The target is a chorismate mutase domain-containing protein from an Acidobacteriota bacterium: MKTRLRAVALAAVLAAPGLPAQGQAVNPHAQALQEFRERVDEYVKLRDKVRAEMPKLEETSDPAEITSREHALGVAIRAARSAARQGEIFRPEVARIFRETIRSNFSRRSPKERQAALDALPGNLALKINDSYPPTVPLATVPPTLLRQLPPLPDTLEYRLVGNRLILRDVNANLVVDFITNVVSKPPA

The starting design is a 92-residue minibinder: SEEEERAKRIMKAVLKEVRELAKKDPGDETETVTIEVEGVTVTLRKNLNYIDFRAEFPDGTVVKASGLVKNPLYATHEIVKGILKVFQANER

Modelled complex:
Amino acid sequence: MKTRLRAVALAAVLAAPGLPAQGQAVNPHAQALQEFRERVDEYVKLRDKVRAEMPKLEETSDPAEITSREHALGVAIRAARSAARQGEIFRPEVARIFRETIRSNFSRRSPKERQAALDALPGNLALKINDSYPPTVPLATVPPTLLRQLPPLPDTLEYRLVGNRLILRDVNANLVVDFITNVVSKPPA
Amino acid sequence: SEEEERAKRIMKAVLKEVRELAKKDPGDETETVTIEVEGVTVTLRKNLNYIDFRAEFPDGTVVKASGLVKNPLYATHEIVKGILKVFQANER
């Protein structure tokens, strides 16, 4: 079983620098979703830096302490990103993909199921980037079938549907990080 | 206050159940758990990545919330915030 090593030189051809990737075209949807993940990661890095500059806290299950920590973290993050604007995470290409996904998900429901899902949403709110989500307005569950179709998020971030918007909320800070408008097919008010 | 102490006990009991649900494999099957604590009936319904909560009080008052199953502490806090508000409203 004495191997002739003549073929060794051919493997080096695959290492040529500067050649474009072969066999895979750039998918605009995949590229936009990758950019979304990167922008989410940038937010998480900012949040983690802010959190690291705050006093370390012991674990708690005291509801009042959790509320106090949400507020304190929200204040600190808001200060660190005071120049943030709507659409910095949900960039236009990403927002279009999310709208298409959400509208398609709702349109596949029966008319009765679609109306029930829409009726379960909180009404329109005048939410701005860096607002605390108002405690007087319940958060509605995002349907599981829709959640499966959206990019995964870190444990501290969640999607919510509020009126005709999809919001990205930091759960631990109770903070509106970004949002998309006009995500469901409803007549204009 | 007495309302806050009740809320702490409810938080502890409900959080235990959320953590048990979070240990289960993701699947298509919906799981429902109902507990009674401090006179409040709390129903947890896990569906994939999140839990729907329903808290029913003896007078028929209902509070609902939801949270992500992989964030048990903050998910549980969502329903406990609502329960505490009901306790505080009844204080008057």

The site has two main parts. The binder's helices lie against target residues E59 to E70, where P63 and I66 offer a hydrophobic surface. Its sheet and loops meet a mixed patch that includes the target's T141, P144, D155, E158 and R160, with R169 and N172 nearby. All structures and binding changes here are computed, not measured. Each variant is built on, and compared with, the best design so far, which we call the template.

With L68V/H77F/E78D in place, the target is predicted to be engaged less well than by the template. The binder's H77 hydrogen bonds to the target's T67, E70 and P63 backbone, whereas phenylalanine covers the same surface without those bonds. The shorter V68 still touches the target's E158, and D78 keeps the salt bridge to its R169. The lost hydrogen bonds are a possible cause, but the three changes cannot be separated here.

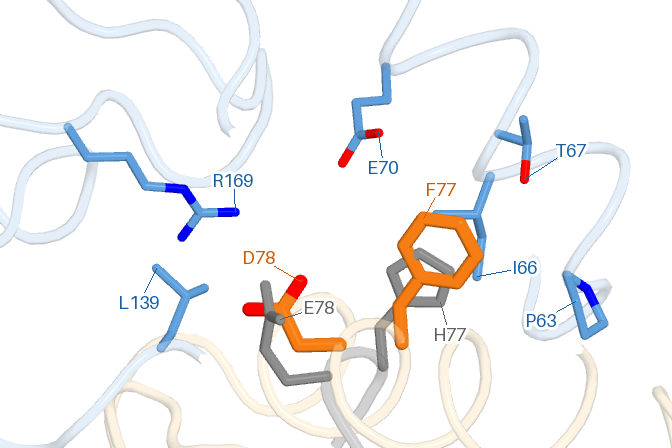
H77F and E78D near the target's P63, T67, E70 and R169, with old side chains gray, new ones orange and target residues blue. Throughout, dashed lines are the polar contacts of just the one model drawn; the text goes by what most predictions agree on, which may be fewer bonds.

The Y50R/L68S/H77F variant looks, in the prediction, like neither a better nor a worse binder than the template. R50 takes over the tyrosine's contacts with the target's T141 and L147, while S68 lets go of its E158. F77 again gives up the histidine's hydrogen bonds, so losing them need not be costly in every combination.

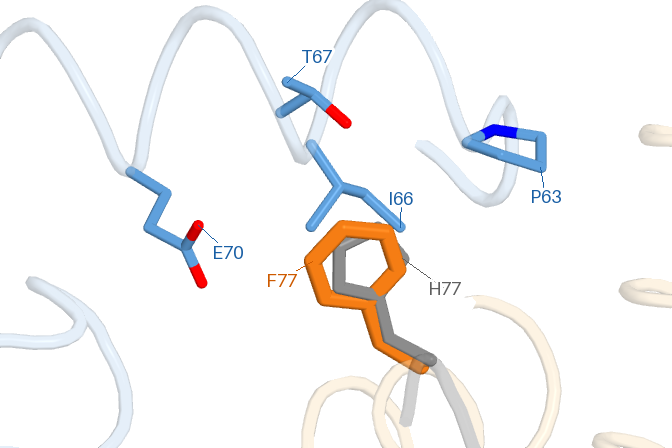
H77F beside the target's P63, I66, T67 and E70.

Think of K8V/Y50K/G67Y as a large downgrade to predicted binding. It removes a salt bridge to the target's D62, takes an aromatic ring away from its T141 and L147, and replaces a glycine near its R160 with a bulky residue. Crowding is plausible, but the binder cannot be placed reliably, so there are no new contacts to interpret.

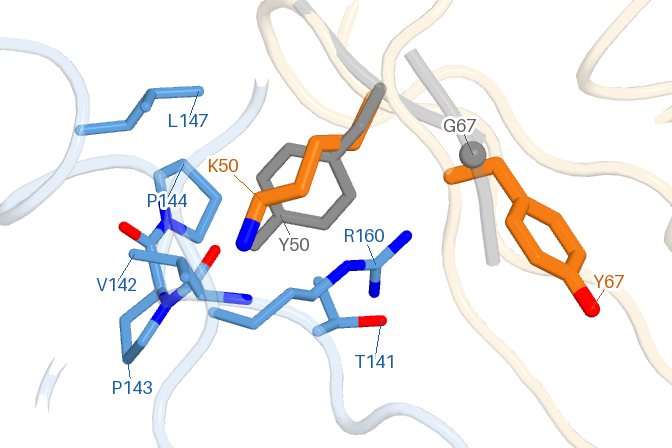
Y50K and G67Y, overlaid on the template's pose, near the target's T141, P144, L147 and R160.

Carrying K8D, the binder is expected to bind worse than the template. K8, on the first helix, pairs with the target's D62, while aspartate only grazes the neighboring S61. That salt bridge also disappears in Y50R/L68S/H77F at no net cost, so the likelier problem is a negative charge placed near an acidic target residue.

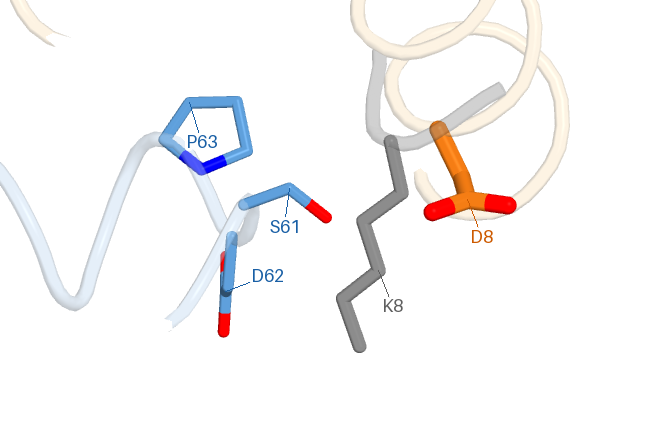
K8D next to the target's S61, D62 and P63.

Our model estimates that Y50R alone leaves binding about the same. On the binder's third strand, arginine keeps contact with the target's L147, loses T141 and gains a salt bridge to E158. It also approaches the target's R160, so attraction and repulsion may roughly cancel.

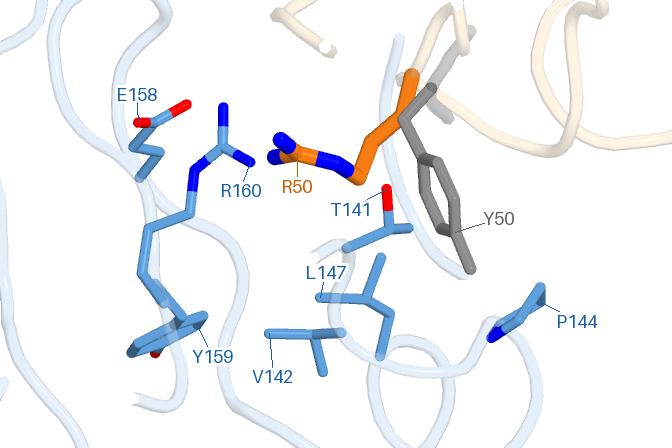
Y50R among the target's T141, L147, E158 and R160.

For this binder, L73Q is predicted to be binding-neutral. L73, on the second helix, rests against the target's S61 and I66. Glutamine instead touches the target's E59 and hydrogen bonds to the backbone of T60, apparently an even trade of hydrophobic contact for polar contact.

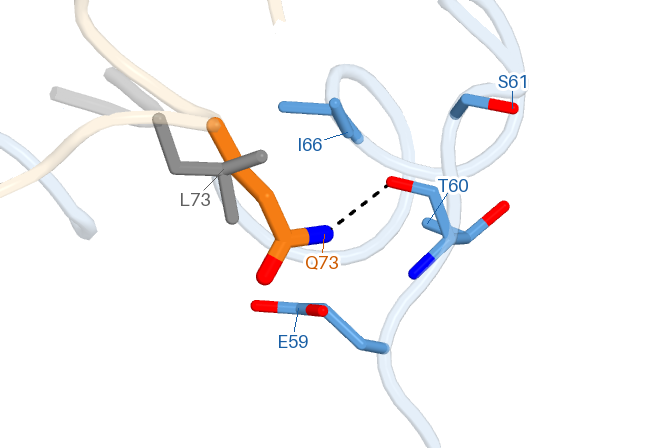
L73Q with the target's E59, T60, S61 and I66.

With E78R in place, the modelled binder engages the target about as well as the template does. This second-helix position swaps a salt bridge with the target's R169 for a like-charge encounter. However, it also stops holding an acid near the target's E70 and gains contact with L139, which may compensate.

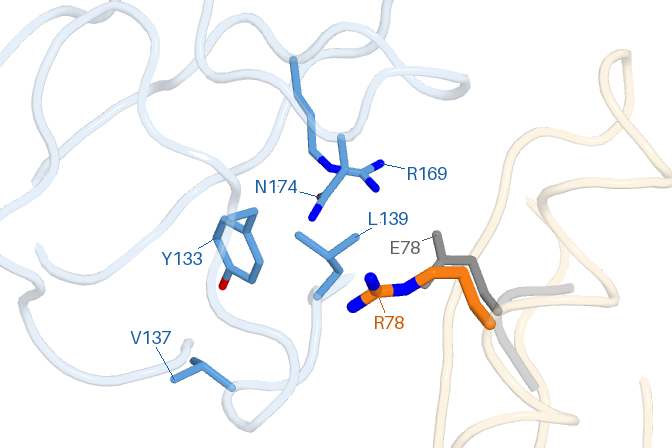
E78R near the target's L139 and R169.

The K64R/K70R/H77Y variant looks like a better binder in the prediction, and it becomes the template. Y77 lies over the target's P63, I66 and T67 and keeps a hydrogen bond to T67, though the histidine's other bonds are gone. In a binder loop, R70 retains the salt bridge to the target's D155 but loses a bond to the L153 backbone. R64 just brushes the target's P138, where lysine had no lasting contact. A larger ring that can still hydrogen bond is an appealing explanation, but either arginine could contribute.

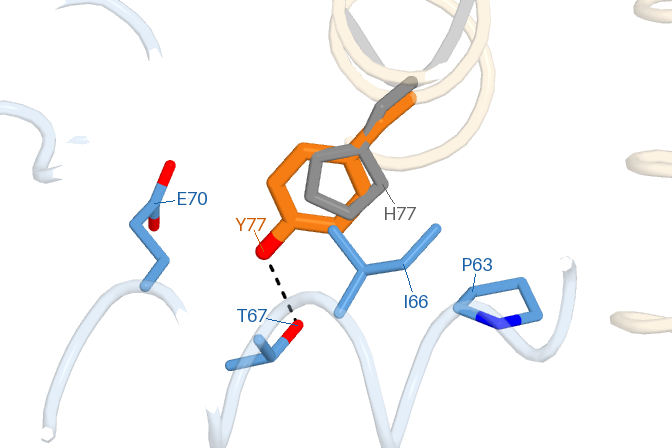
H77Y against the target's P63, I66, T67 and E70.

L68F is best read as a downgrade to computed binding. On the binder's fourth strand, leucine leans against the target's E158, whereas phenylalanine touches D155 instead. Serine also lost E158 in an earlier, neutral combination, so an awkward fit for the ring may matter more than the missing contact.

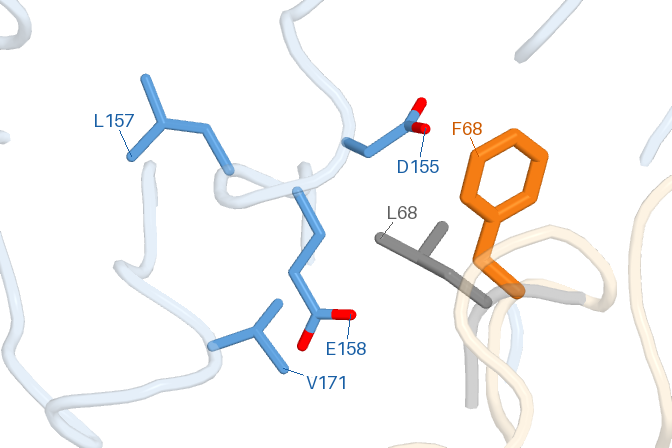
L68F near the target's D155, L157, E158 and V171.

Carrying N47E/S66D/G67S, the binder is predicted to bind far worse than the template. Its S66, on the fourth strand, hydrogen bonds to the target's T141, R160 and L139 backbone. Aspartate forms a salt bridge with R160 but drops the L139 bond. E47 sits closer to the target's P144, S67 loses glycine's faint touch on R160, and the binder's N71 loses its bond to the target's N172. Perhaps this snug polar network cannot accommodate extra charge and bulk.

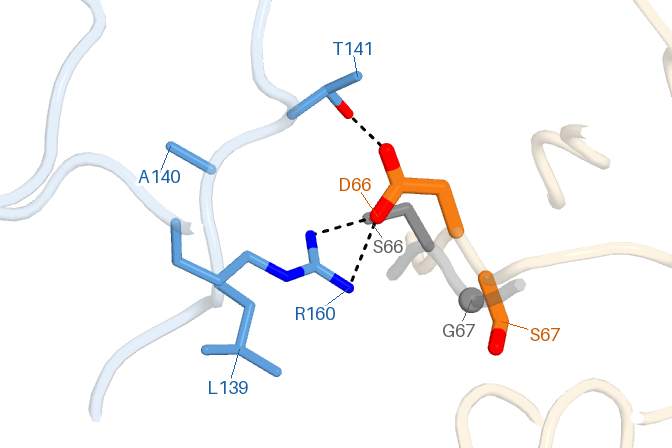
S66D and G67S beside the target's L139, A140, T141 and R160.

Our model estimates that D52N/N71Y/K81R sharply diminishes binding. N52 preserves the hydrogen bond to the target's T141, and R81, like the lysine before it, sits near the target's R169. The clearest difference is in the binder's loop, where Y71 rests against the target's D155 and T156 and no longer bonds to N172. That makes N71Y the leading suspect, though it is not tested alone.

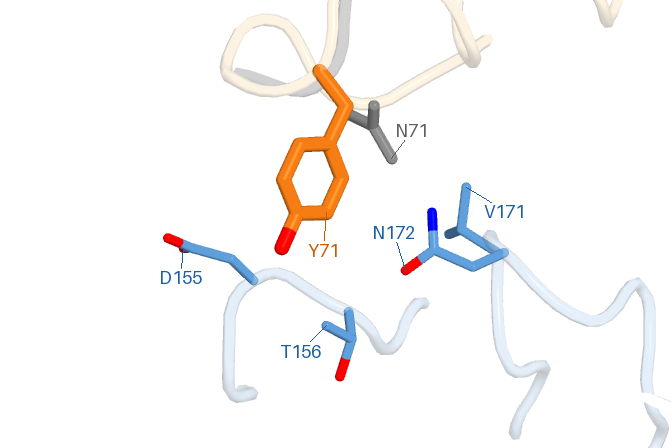
N71Y with the target's D155, T156, V171 and N172.

For this binder, L73F greatly hinders predicted binding. Leucine touches the target's I66, while phenylalanine lies against the loop residues E59 and T60. Glutamine made a similar move harmlessly on the earlier template, which suggests that the trouble is a rigid, nonpolar ring beside this polar loop.

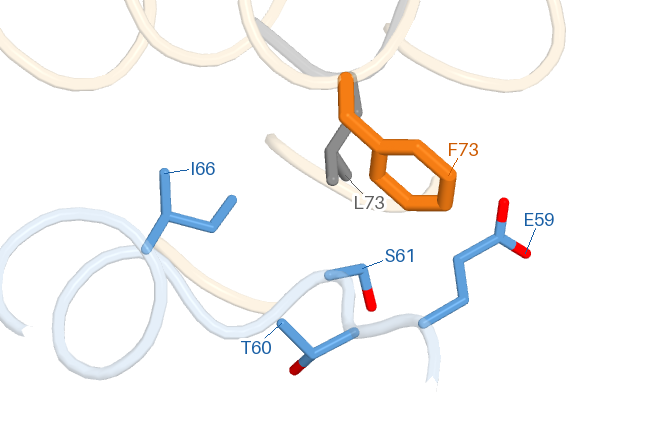
L73F among the target's E59, T60, S61 and I66.

With L73K/Y77L/E78Y in place, computed binding is weaker than the template's. K73 keeps contact with the target's I66 and adds a salt bridge to E59 and a bond to the T60 backbone. Meanwhile, L77 no longer reaches the target's T67, and Y78 trades the salt bridge with its R169 for packing against L139 and R169. The losses seem to outweigh the gains.

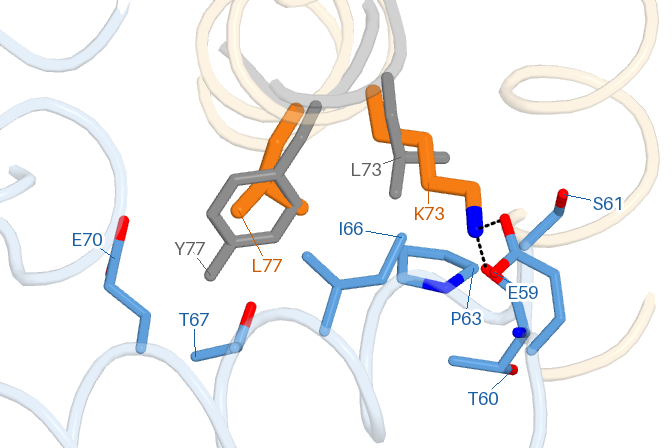
Y77L and L73K near the target's E59, T60, P63, I66 and T67.

The N71R/L73F/E78Q variant looks like a far worse binder than the template when modelled. R71 exchanges the hydrogen bond to the target's N172 for contacts with D155, T156 and V171. F73 again leaves the target's I66 for E59, and Q78 cannot form the salt bridge to its R169. L73F was very costly alone and could explain the drop, leaving the roles of the other two uncertain.

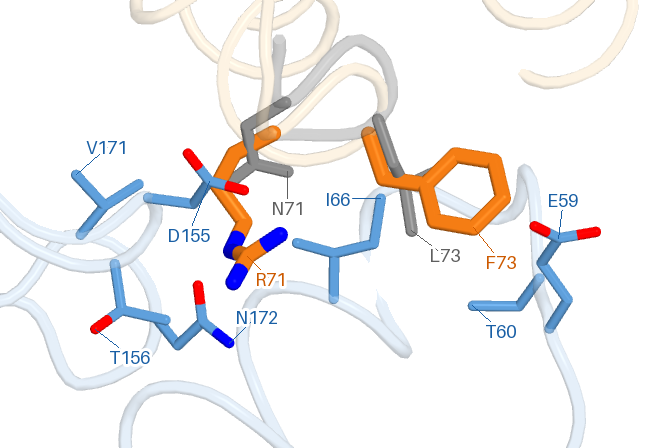
N71R and L73F with the target's E59, I66, D155, V171 and N172.

Think of D52L as an upgrade to predicted binding, and it is carried into the template. On the binder's third strand, aspartate hydrogen bonds to the target's T141. Leucine hardly reaches that residue, although the binder's S66 now nestles against it. The contacts alone do not explain the gain. One possibility is that partly burying the aspartate's charge costs more than its hydrogen bond repays.

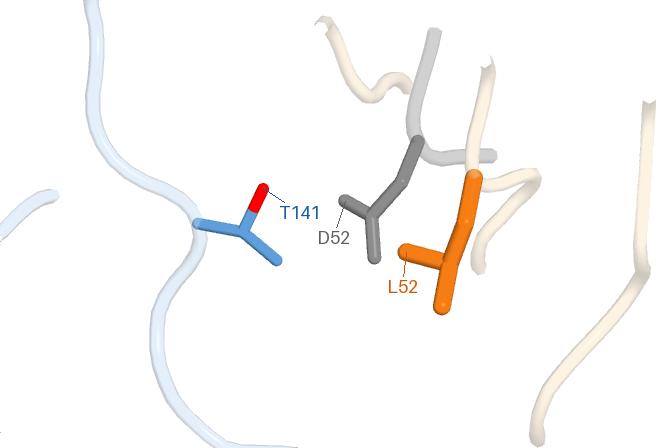
D52L beside the target's T141.

Carrying K8T/R19N/Y77T, the binder is expected to bind far worse than the template. On its first helix, T8 only skims the target's D62, and N19 loses arginine's salt bridge to the target's E59. T77 still touches the target's I66 but gives up P63 and T67, including the hydrogen bond. All three side chains shrink, probably loosening the hold on the same stretch of target.

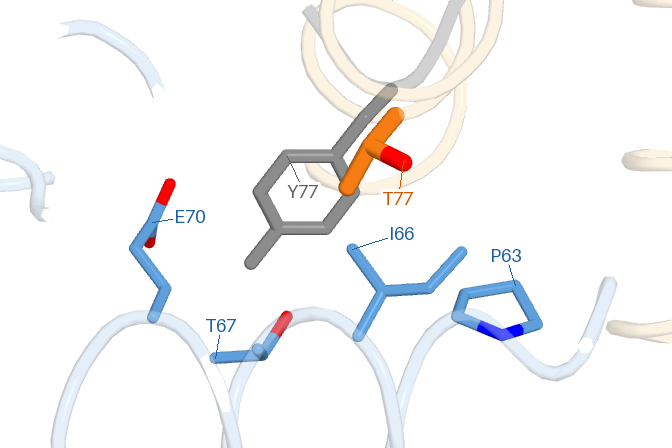
Y77T facing the target's P63, I66, T67 and E70.

The best design overall carries D52L/K64R/K70R/H77Y and is predicted to bind far better than the start, with a confidently modelled interface: SEEEERAKRIMKAVLKEVRELAKKDPGDETETVTIEVEGVTVTLRKNLNYILFRAEFPDGTVVRASGLVRNPLYATYEIVKGILKVFQANER

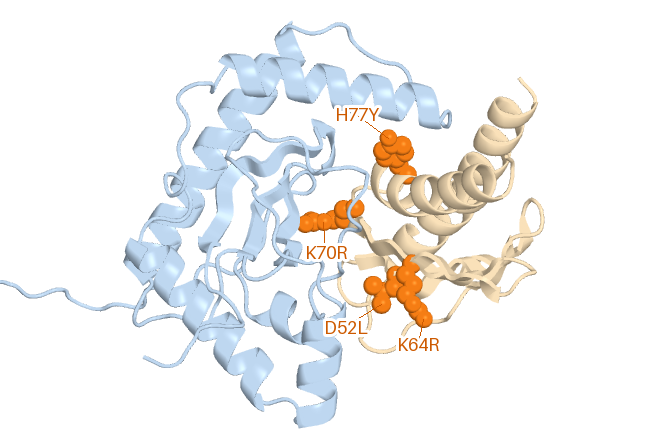
The final complex, with the target pale blue, the binder pale orange and the side chains changed by D52L/K64R/K70R/H77Y as orange spheres.

For this target, the predictions favor a binder that covers P63 and I66 with hydrophobic side chains, here the binder's M11, L73, Y74, Y77, V80 and L84. At binder position 77, the favored residue is a ring that also hydrogen bonds to the target's T67, though tyrosine's gain came together with R64 and R70. Position 73 takes leucine or glutamine, and leucine is favored at 52 and 68. The best design also keeps compact hydrogen-bonding residues at 66 and 71, facing the target's T141, R160 and N172, and positive side chains at 8, 19 and 70, facing its D62, E59 and D155. Binder positions 50 and 78 each tolerate arginine.

The predictions argue against an acid at binder position 8 and phenylalanine at 68 or 73. With less certainty, because the changes came in groups, they also discourage adding charge at 66, enlarging G67 or N71, and shrinking Y77.